Side-chain swaps in an antibody Fv against a dodecin family protein

Target, a dodecin family protein from Actinomycetota: MRYAEIRLVSGDVHAVEGTLEEVEKGLSDAARSGQARLAWFKEHDTGDQIGINPAHVAVLRASETSD

Starting Fv, with heavy (HC) and light (LC) chains each numbered sequentially: VH: QVQLPESGPRLVKPSETLSLTCSVSGEFSDDYYDFVTWIRQHPGKGLEWIGNIDALGIKDYSPSLKTRLTISIDTSKNQFYLRLNSATAADTAVYYCARHYFGSPGDPDDDDESYVWGQGTTVTVSS VL: DIVMTQSPLSLPVTPGEPASISCRSSQSLRLLPNIQLLDWYLQKPGQSPQLLIYLASKRFSGVPDRFSGSGSGTYFTLKISRVEAEDVGVYYCMQLKDEARTFGQGTKVEIK

Predicted structure:
Amino acid sequence: MRYAEIRLVSGDVHAVEGTLEEVEKGLSDAARSGQARLAWFKEHDTGDQIGINPAHVAVLRASETSD
Amino acid sequence: QVQLPESGPRLVKPSETLSLTCSVSGEFSDDYYDFVTWIRQHPGKGLEWIGNIDALGIKDYSPSLKTRLTISIDTSKNQFYLRLNSATAADTAVYYCARHYFGSPGDPDDDDESYVWGQGTTVTVSS
Amino acid sequence: DIVMTQSPLSLPVTPGEPASISCRSSQSLRLLPNIQLLDWYLQKPGQSPQLLIYLASKRFSGVPDRFSGSGSGTYFTLKISRVEAEDVGVYYCMQLKDEARTFGQGTKVEIK
Repeated sequence: MRYAEIRLVSGDVHAVEGTLEEVEKGLSDAARSGQARLAWFKEHDTGDQIGINPAHVAVLRASETSD
Repeated sequence: QVQLPESGPRLVKPSETLSLTCSVSGEFSDDYYDFVTWIRQHPGKGLEWIGNIDALGIKDYSPSLKTRLTISIDTSKNQFYLRLNSATAADTAVYYCARHYFGSPGDPDDDDESYVWGQGTTVTVSS
Repeated sequence: DIVMTQSPLSLPVTPGEPASISCRSSQSLRLLPNIQLLDWYLQKPGQSPQLLIYLASKRFSGVPDRFSGSGSGTYFTLKISRVEAEDVGVYYCMQLKDEARTFGQGTKVEIK
């Protein structure tokens, strides 16, 4: 399965569903809409909704798991 | 082609409140990806951003105007309001509203993105 | 506030020739390596502004492919590969990086 790892400036890491391009678009849409807007993703391991502040993102990496 | 009409008084006296209404034609969704932006352009000058509001009522204000500024929405009427208190001659400008829709979350569908501008309304602040 | 400085402020052009407009920001507009929070607008004579380029390099729907944007960090360029008469107007860059969104002063493009 394809997912992306989002590392925040705090050091926290979140795995979210989506391609790198899809996650980047979610982050840029939120940033374009307003200063404190959250980008909402589905967390990879739990299926839960997670809101990420684009301004707090430090690193974005693509990841995959087999099967 | 649908456009966003702006309306409000053309003349405003100093110290009074500048009030404008932007009416959105077509359906305005309860989606947080649906925004109205207010921008103004002073005589003979460039563009100045005023603020944004989304379908959920979340607002962003220009810091230079924030203490005097209120942006609001009535979703039942598809109307957006701009109020700028304590008007001065420095607030004389053409005021624009624009509706921006990014499309659905997580779908990089650039073809669905739309950005529609109003025609602008000139407001003069003078005694 | 992030200051946006455009160059040139006036750009007389001959139809069919290329044109280039630059925009410099006082702070980096980078959100992520591939995401630069910089838009380009065109205001044609007597009209409302219209979005041309967003995120520094992406053409908005319906914008002809003779328009292209590039740049990162603090320096950005809008290029018109072959200017047409309908391209006259004032071009603005705008940053979306901080709370105060700010425009450049504008570049007036006109036929000489």

All structures and binding changes described here were computed, and none was checked by experiment.

Trial 1. The swaps were HC phenylalanine 35 to glycine, HC proline 108 to leucine, LC glutamate 99 to proline and LC arginine 101 to methionine. In that order, the original residues lay against target Ser33, rested on target Glu22 and Lys25, grazed target Gln35 and hydrogen-bonded to the target Arg32 backbone. The variant was predicted to bind far more weakly than the starting design, which remained the incumbent. It could not be placed reliably on the target, perhaps because an aromatic ring and a hydrogen-bond donor were removed together.

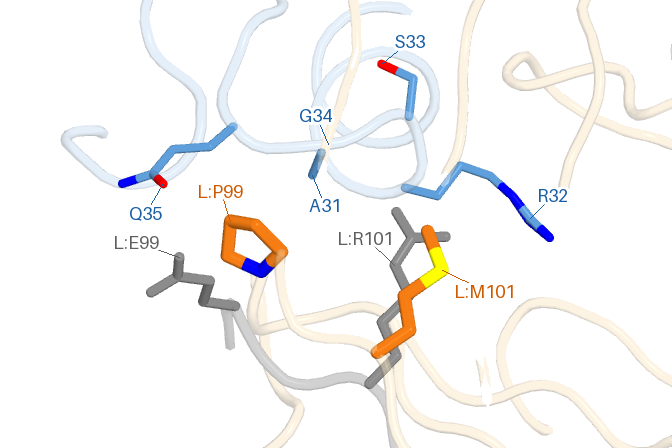
LC arginine 101 to methionine and glutamate 99 to proline near target Arg32 and Gln35, with old side chains gray, new ones orange and target residues blue. Throughout, dashed lines are the polar contacts of just the one model drawn; the text goes by what most predictions agree on, which may be fewer bonds.

Trial 2. HC tyrosine 32 to isoleucine replaced a CDR-H1 ring that only brushed target Trp40. Predicted binding was about level, and the incumbent stayed. The isoleucine's backbone hydrogen-bonded to target Ser33, with no evident net benefit.

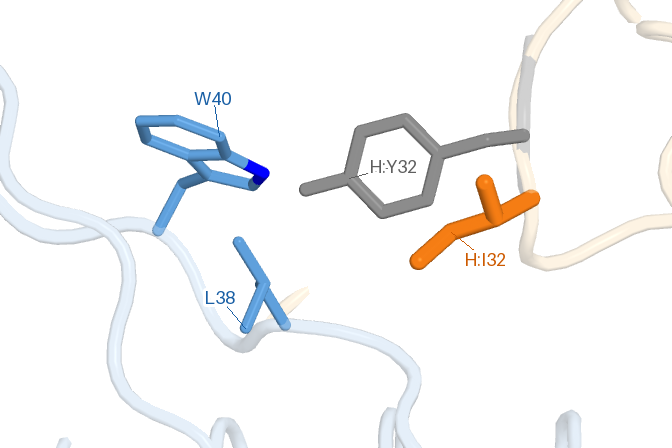
HC tyrosine 32 to isoleucine, with target Leu38 and Trp40.

Trial 3. HC aspartate 107 to leucine and proline 108 to alanine were combined with LC leucine 31 to aspartate and leucine 32 to isoleucine. The HC pair had sat by target Lys25, the proline also touching target Glu22, while the LC leucines covered target Pro54 and Val57. This design came out far behind in the prediction and was discarded. No dependable binding geometry emerged; a charge on a nonpolar patch or a looser CDR-H3 may have contributed.

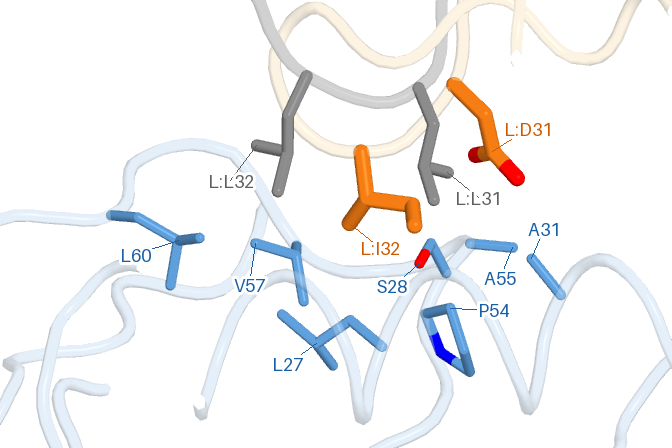
LC leucine 31 to aspartate and leucine 32 to isoleucine, with target Pro54 and Val57.

Trial 4. The swaps were HC lysine 59 to proline and LC leucine 31 to proline, asparagine 34 to serine and leucine 55 to lysine. Respectively, the old residues skimmed target Arg37, covered target Pro54, hydrogen-bonded to target Glu24 and lay against target Ser28 and Arg32. Much weaker binding was predicted, so the incumbent stood. LC Ser34 kept the hydrogen bond and LC Lys55 added one to target Ser28, but both prolines made little or no contact. Distorted loops, or a positive charge beside target Arg32, could explain the loss.

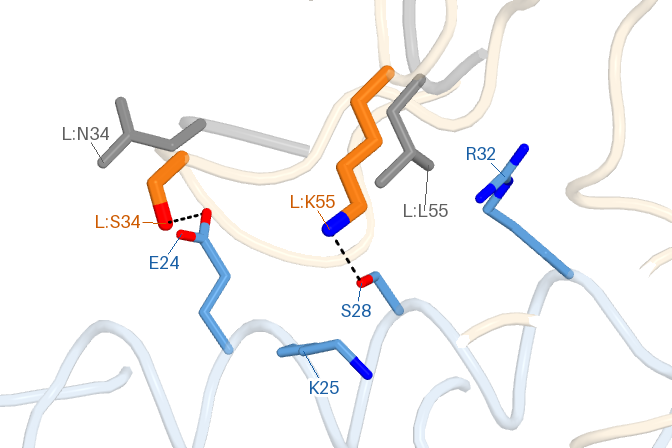
LC leucine 55 to lysine and asparagine 34 to serine, with target Glu24, Ser28 and Arg32.

Trial 5. LC isoleucine 35 to threonine altered a CDR-L1 residue resting on Glu24 and Ser28 of the target helix. The prediction was essentially unchanged, and the swap was not kept. The smaller threonine only grazed target Ser28, suggesting that the original packing contributed little.

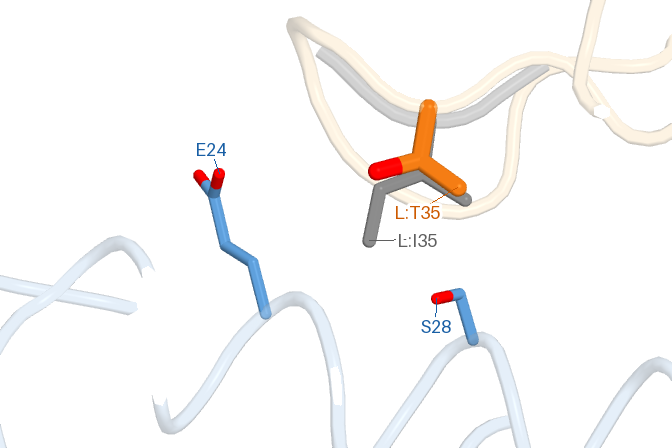
LC isoleucine 35 to threonine, with target Glu24 and Ser28.

Trial 6. LC isoleucine 35 to leucine reshaped the same side chain over target Glu24 and Ser28. It came out level in the prediction, leaving the incumbent in place. Leucine touched both only lightly, again implying a tolerant position.

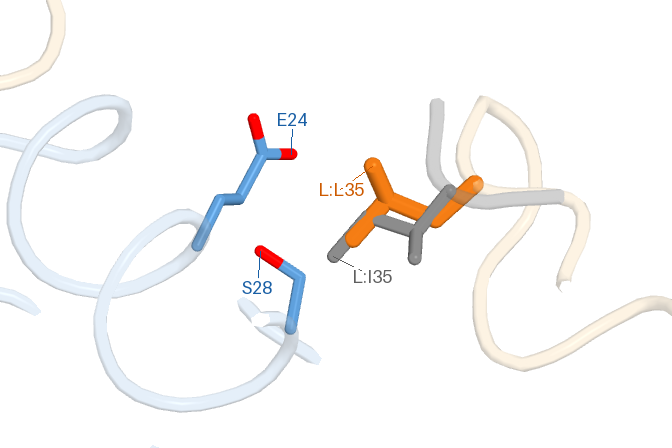
LC isoleucine 35 to leucine, with target Glu24 and Ser28.

Trial 7. The swaps were HC isoleucine 58 to leucine, aspartate 60 to serine and histidine 100 to lysine, plus LC leucine 96 to valine. In CDR-H2, Ile58 had met target Arg37 through packing and a backbone hydrogen bond, while Asp60 formed a salt bridge with it and bonded to the target Gln35 backbone. The other two residues grazed target Arg32. The variant was predicted to bind more weakly and was dropped. LC Val96 settled against target Arg32, but HC Lys100 made no lasting contact, and those CDR-H2 polar bonds vanished, a plausible cause.

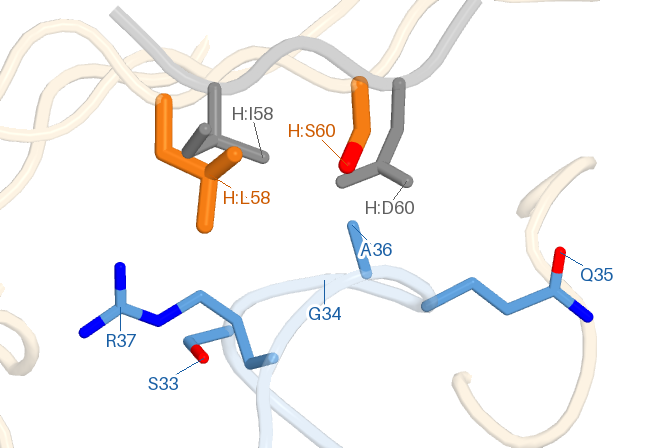
HC aspartate 60 to serine and isoleucine 58 to leucine, with target Gly34 through Arg37.

Trial 8. HC tyrosine 33 to asparagine replaced a CDR-H1 ring in marginal contact with target Asp29. This design was predicted to bind more tightly and became the incumbent. The asparagine made no persistent contact itself, but neighbouring HC Tyr32 now lay against target Asp29 and Ala30 and hydrogen-bonded through its backbone to target Ser33. Removing a bulky ring probably let the loop seat better, outweighing packing lost by HC Phe102 and LC Leu55.

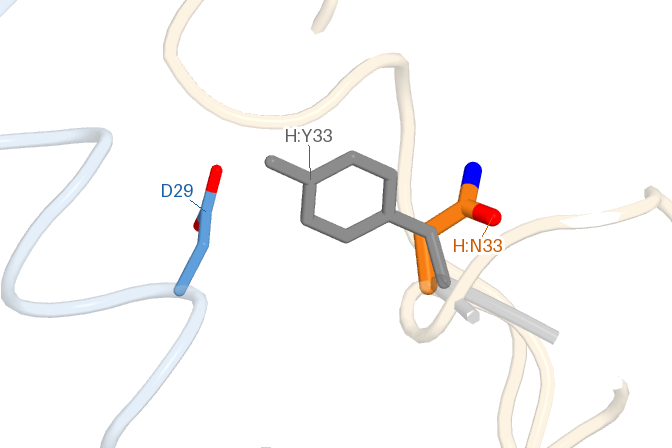
HC tyrosine 33 to asparagine, with target Asp29.

Trial 9. HC isoleucine 58 to leucine, aspartate 60 to asparagine and aspartate 107 to glutamine accompanied LC tyrosine 54 to serine. The first two residues had held the target loop around Arg37, the third skimmed target Lys25, and the tyrosine lay against target Arg32. The set came out behind the incumbent in the prediction and was not retained. Neutral HC Asn60 bonded to the target Ser33 backbone but lost the salt bridge, HC Leu58 again lacked the backbone bond, and LC Ser54 scarcely reached target Arg32. A looser hold on both arginines was the likely cost.

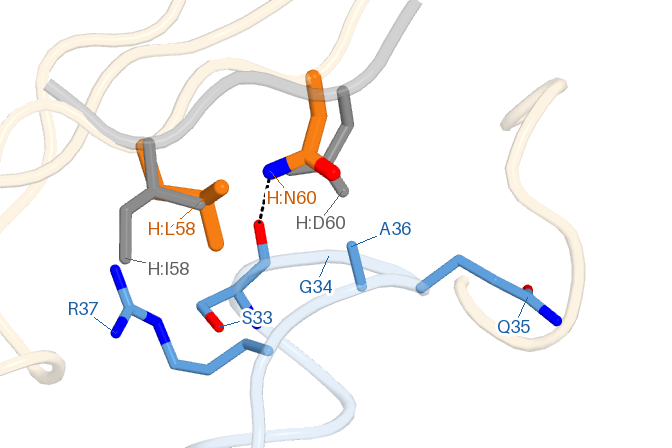
HC aspartate 60 to asparagine and isoleucine 58 to leucine, with target Ser33 through Arg37.

Trial 10. The swaps were HC tyrosine 32 to phenylalanine and LC leucine 31 to tyrosine, leucine 37 to phenylalanine and tyrosine 54 to phenylalanine. HC Tyr32 had spanned target Asp29, Ala30, Ser33 and Arg37; the LC residues touched target Pro54, Ala31 and Arg32, respectively. Weaker binding was predicted, and the incumbent stayed. These contacts all survived, while LC Tyr31 added target Leu27 and a bond to the target Pro54 backbone, and LC Phe37 added target Ser28. The contacts therefore did not explain the decline.

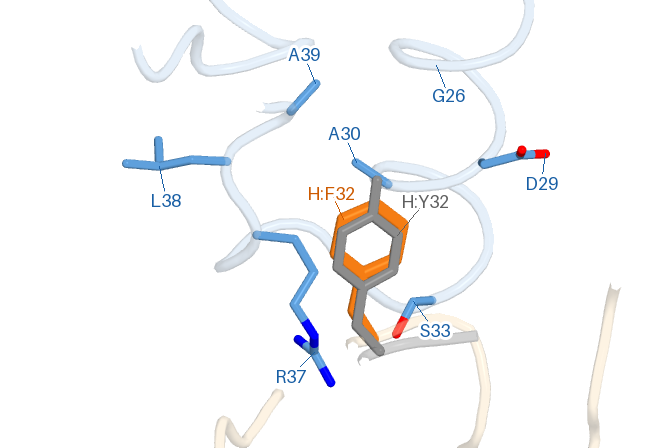
HC tyrosine 32 to phenylalanine, with target Asp29, Ala30, Ser33 and Arg37.

Trial 11. LC arginine 101 to tyrosine changed the CDR-L3 residue that hydrogen-bonded to the backbone of target Ala31 and Arg32. The variant came out behind in the prediction, so arginine was kept. Tyrosine bonded to the backbone of target Ala31 and Gly34 instead, and the bonds from HC Tyr32 to target Ser33 and HC His100 to target Arg32 disappeared. Arginine's positive, multi-donor tip probably suited the exposed carbonyls at this helix end better than a lone hydroxyl.

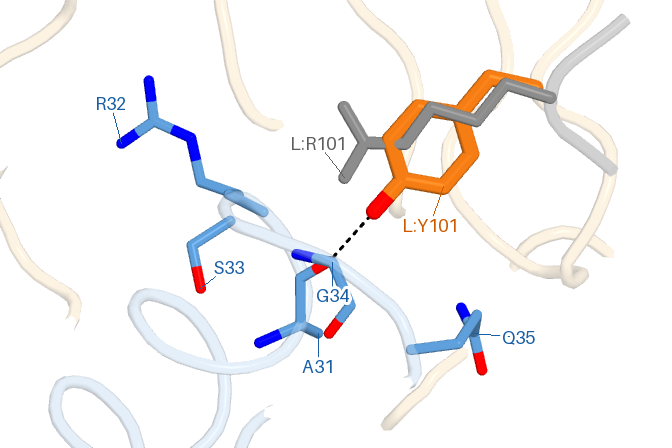
LC arginine 101 to tyrosine, with target Ala31, Arg32 and Gly34.

Trial 12. HC tyrosine 32 to tryptophan and isoleucine 53 to methionine were paired with LC leucine 37 to phenylalanine and glutamate 99 to valine. HC Tyr32 had reached from target Asp29 to Arg37, and LC Leu37 covered target Ala31; HC Ile53 and LC Glu99 grazed target Arg37 and Gln35. The design was predicted to bind much more weakly and was set aside. Both new LC residues gained packing, but HC Met53 lost contact and HC Trp32 kept only target Asp29 and Ala30. The larger ring may have fitted poorly, although it was never tested alone.

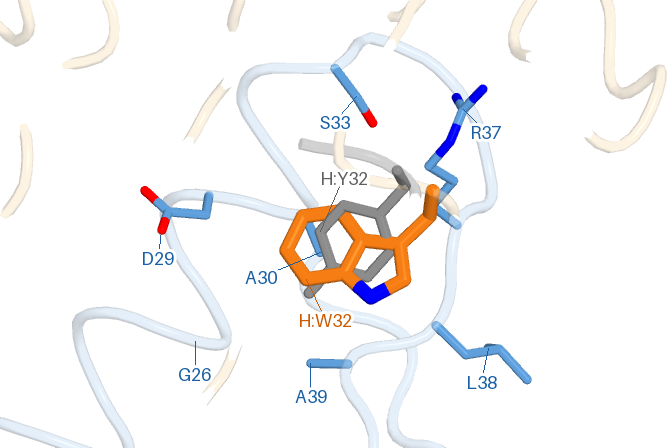
HC tyrosine 32 to tryptophan, with target Asp29, Ala30, Ser33 and Arg37.

Trial 13. LC arginine 30 to glutamate reversed the charge of a CDR-L1 residue with no stable target contact. Predicted binding hardly moved, and the incumbent was retained. Glutamate also stayed clear of the target, which probably explained the indifference.

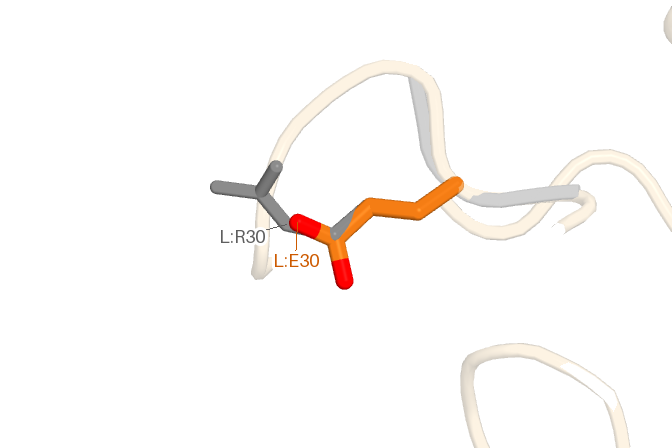
LC arginine 30 to glutamate, with no target residue near enough to show.

Trial 14. The swaps were HC phenylalanine 35 to asparagine, proline 105 to asparagine and proline 108 to glutamine, with LC leucine 31 to tyrosine. In order, the old residues covered target Ser33, brushed target Asp29, rested on target Glu21 and Glu22, and touched target Pro54. The prediction put this variant behind, and it was dropped. HC Asn35 hydrogen-bonded to target Ser33 and LC Tyr31 repeated its earlier gains, but HC Gln108 lost target Glu21, and HC Tyr32 and Asn105 shifted toward target Trp40. The departure of HC Tyr32 from the helix plausibly outweighed the new bonds.

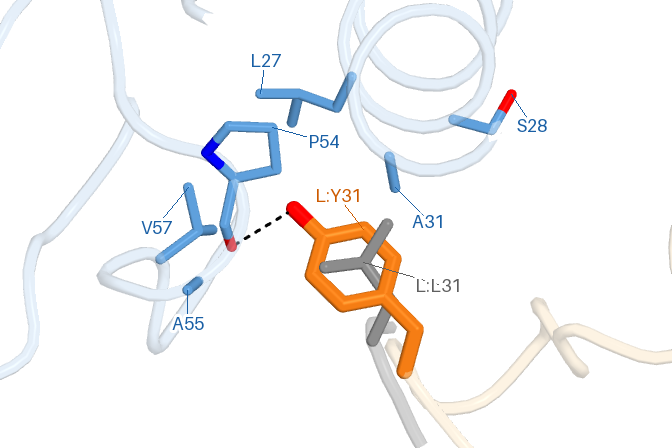
LC leucine 31 to tyrosine, with target Leu27 and Pro54.

Trial 15. HC phenylalanine 28 to leucine and tyrosine 115 to phenylalanine were combined with LC leucine 29 to valine and arginine 30 to glutamate. None of the old residues had steadily touched the target. The design came out ahead in the prediction and became the incumbent. The new residues also stayed off the target, yet LC Leu32, Ile35 and Leu55 gained packing against target Val57, Glu24 and Ser28, while LC Leu96 lost a backbone bond to target Gln35. Subtle loop repositioning seemed likely. No single swap could be credited, and LC Glu30 alone had been neutral.

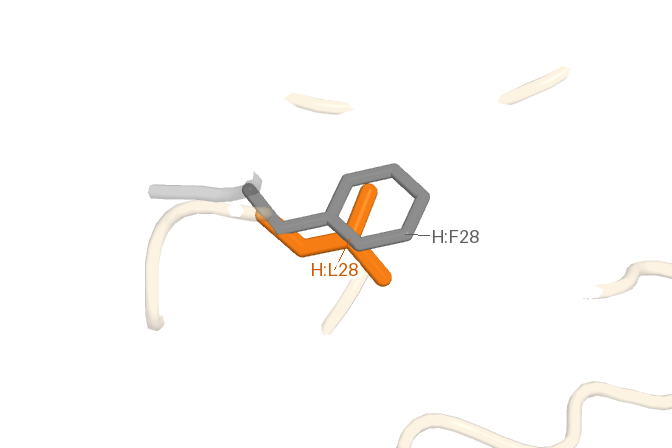
HC phenylalanine 28 to leucine, with no target residue near enough to show.

The best design overall, predicted to bind more tightly than the start, carried HC Leu28, Asn33 and Phe115 and LC Val29 and Glu30: VH: QVQLPESGPRLVKPSETLSLTCSVSGELSDDYNDFVTWIRQHPGKGLEWIGNIDALGIKDYSPSLKTRLTISIDTSKNQFYLRLNSATAADTAVYYCARHYFGSPGDPDDDDESFVWGQGTTVTVSS VL: DIVMTQSPLSLPVTPGEPASISCRSSQSVELLPNIQLLDWYLQKPGQSPQLLIYLASKRFSGVPDRFSGSGSGTYFTLKISRVEAEDVGVYYCMQLKDEARTFGQGTKVEIK

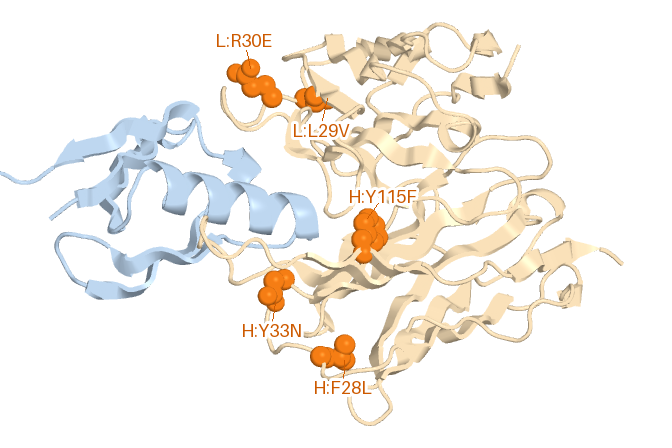
The final complex, with the target pale blue, the binder pale orange and side chains differing from the start as orange spheres.

The predictions favored a binder that gripped the target helix from Glu21 to Ser33 and the loop after it. Target Arg37 was met by the acidic HC Asp54 and Asp60, alongside HC Ile58. Target Arg32 was held by HC Glu113 and His100 and LC Tyr54 and Leu55, with LC Arg101 bonding to the backbone at the helix end. Aromatic HC Tyr32, Phe35 and Phe102 covered target Asp29, Ala30 and Ser33, and nonpolar LC Leu31, Leu32 and Leu37 covered target Pro54, Val57 and Ala31. LC positions 30 and 35 tolerated the swaps tried.

The clearest single-swap preferences were asparagine over tyrosine at HC 33 and arginine over tyrosine at LC 101. On the weaker evidence of grouped swaps, the predictions disfavored neutralizing HC Asp60, replacing HC Phe35, HC Pro108 or LC Leu31, and enlarging HC Tyr32 or LC Leu37. Extra contacts alone did not ensure tighter predicted binding; both gains came from residues that kept off the target and apparently let others seat better.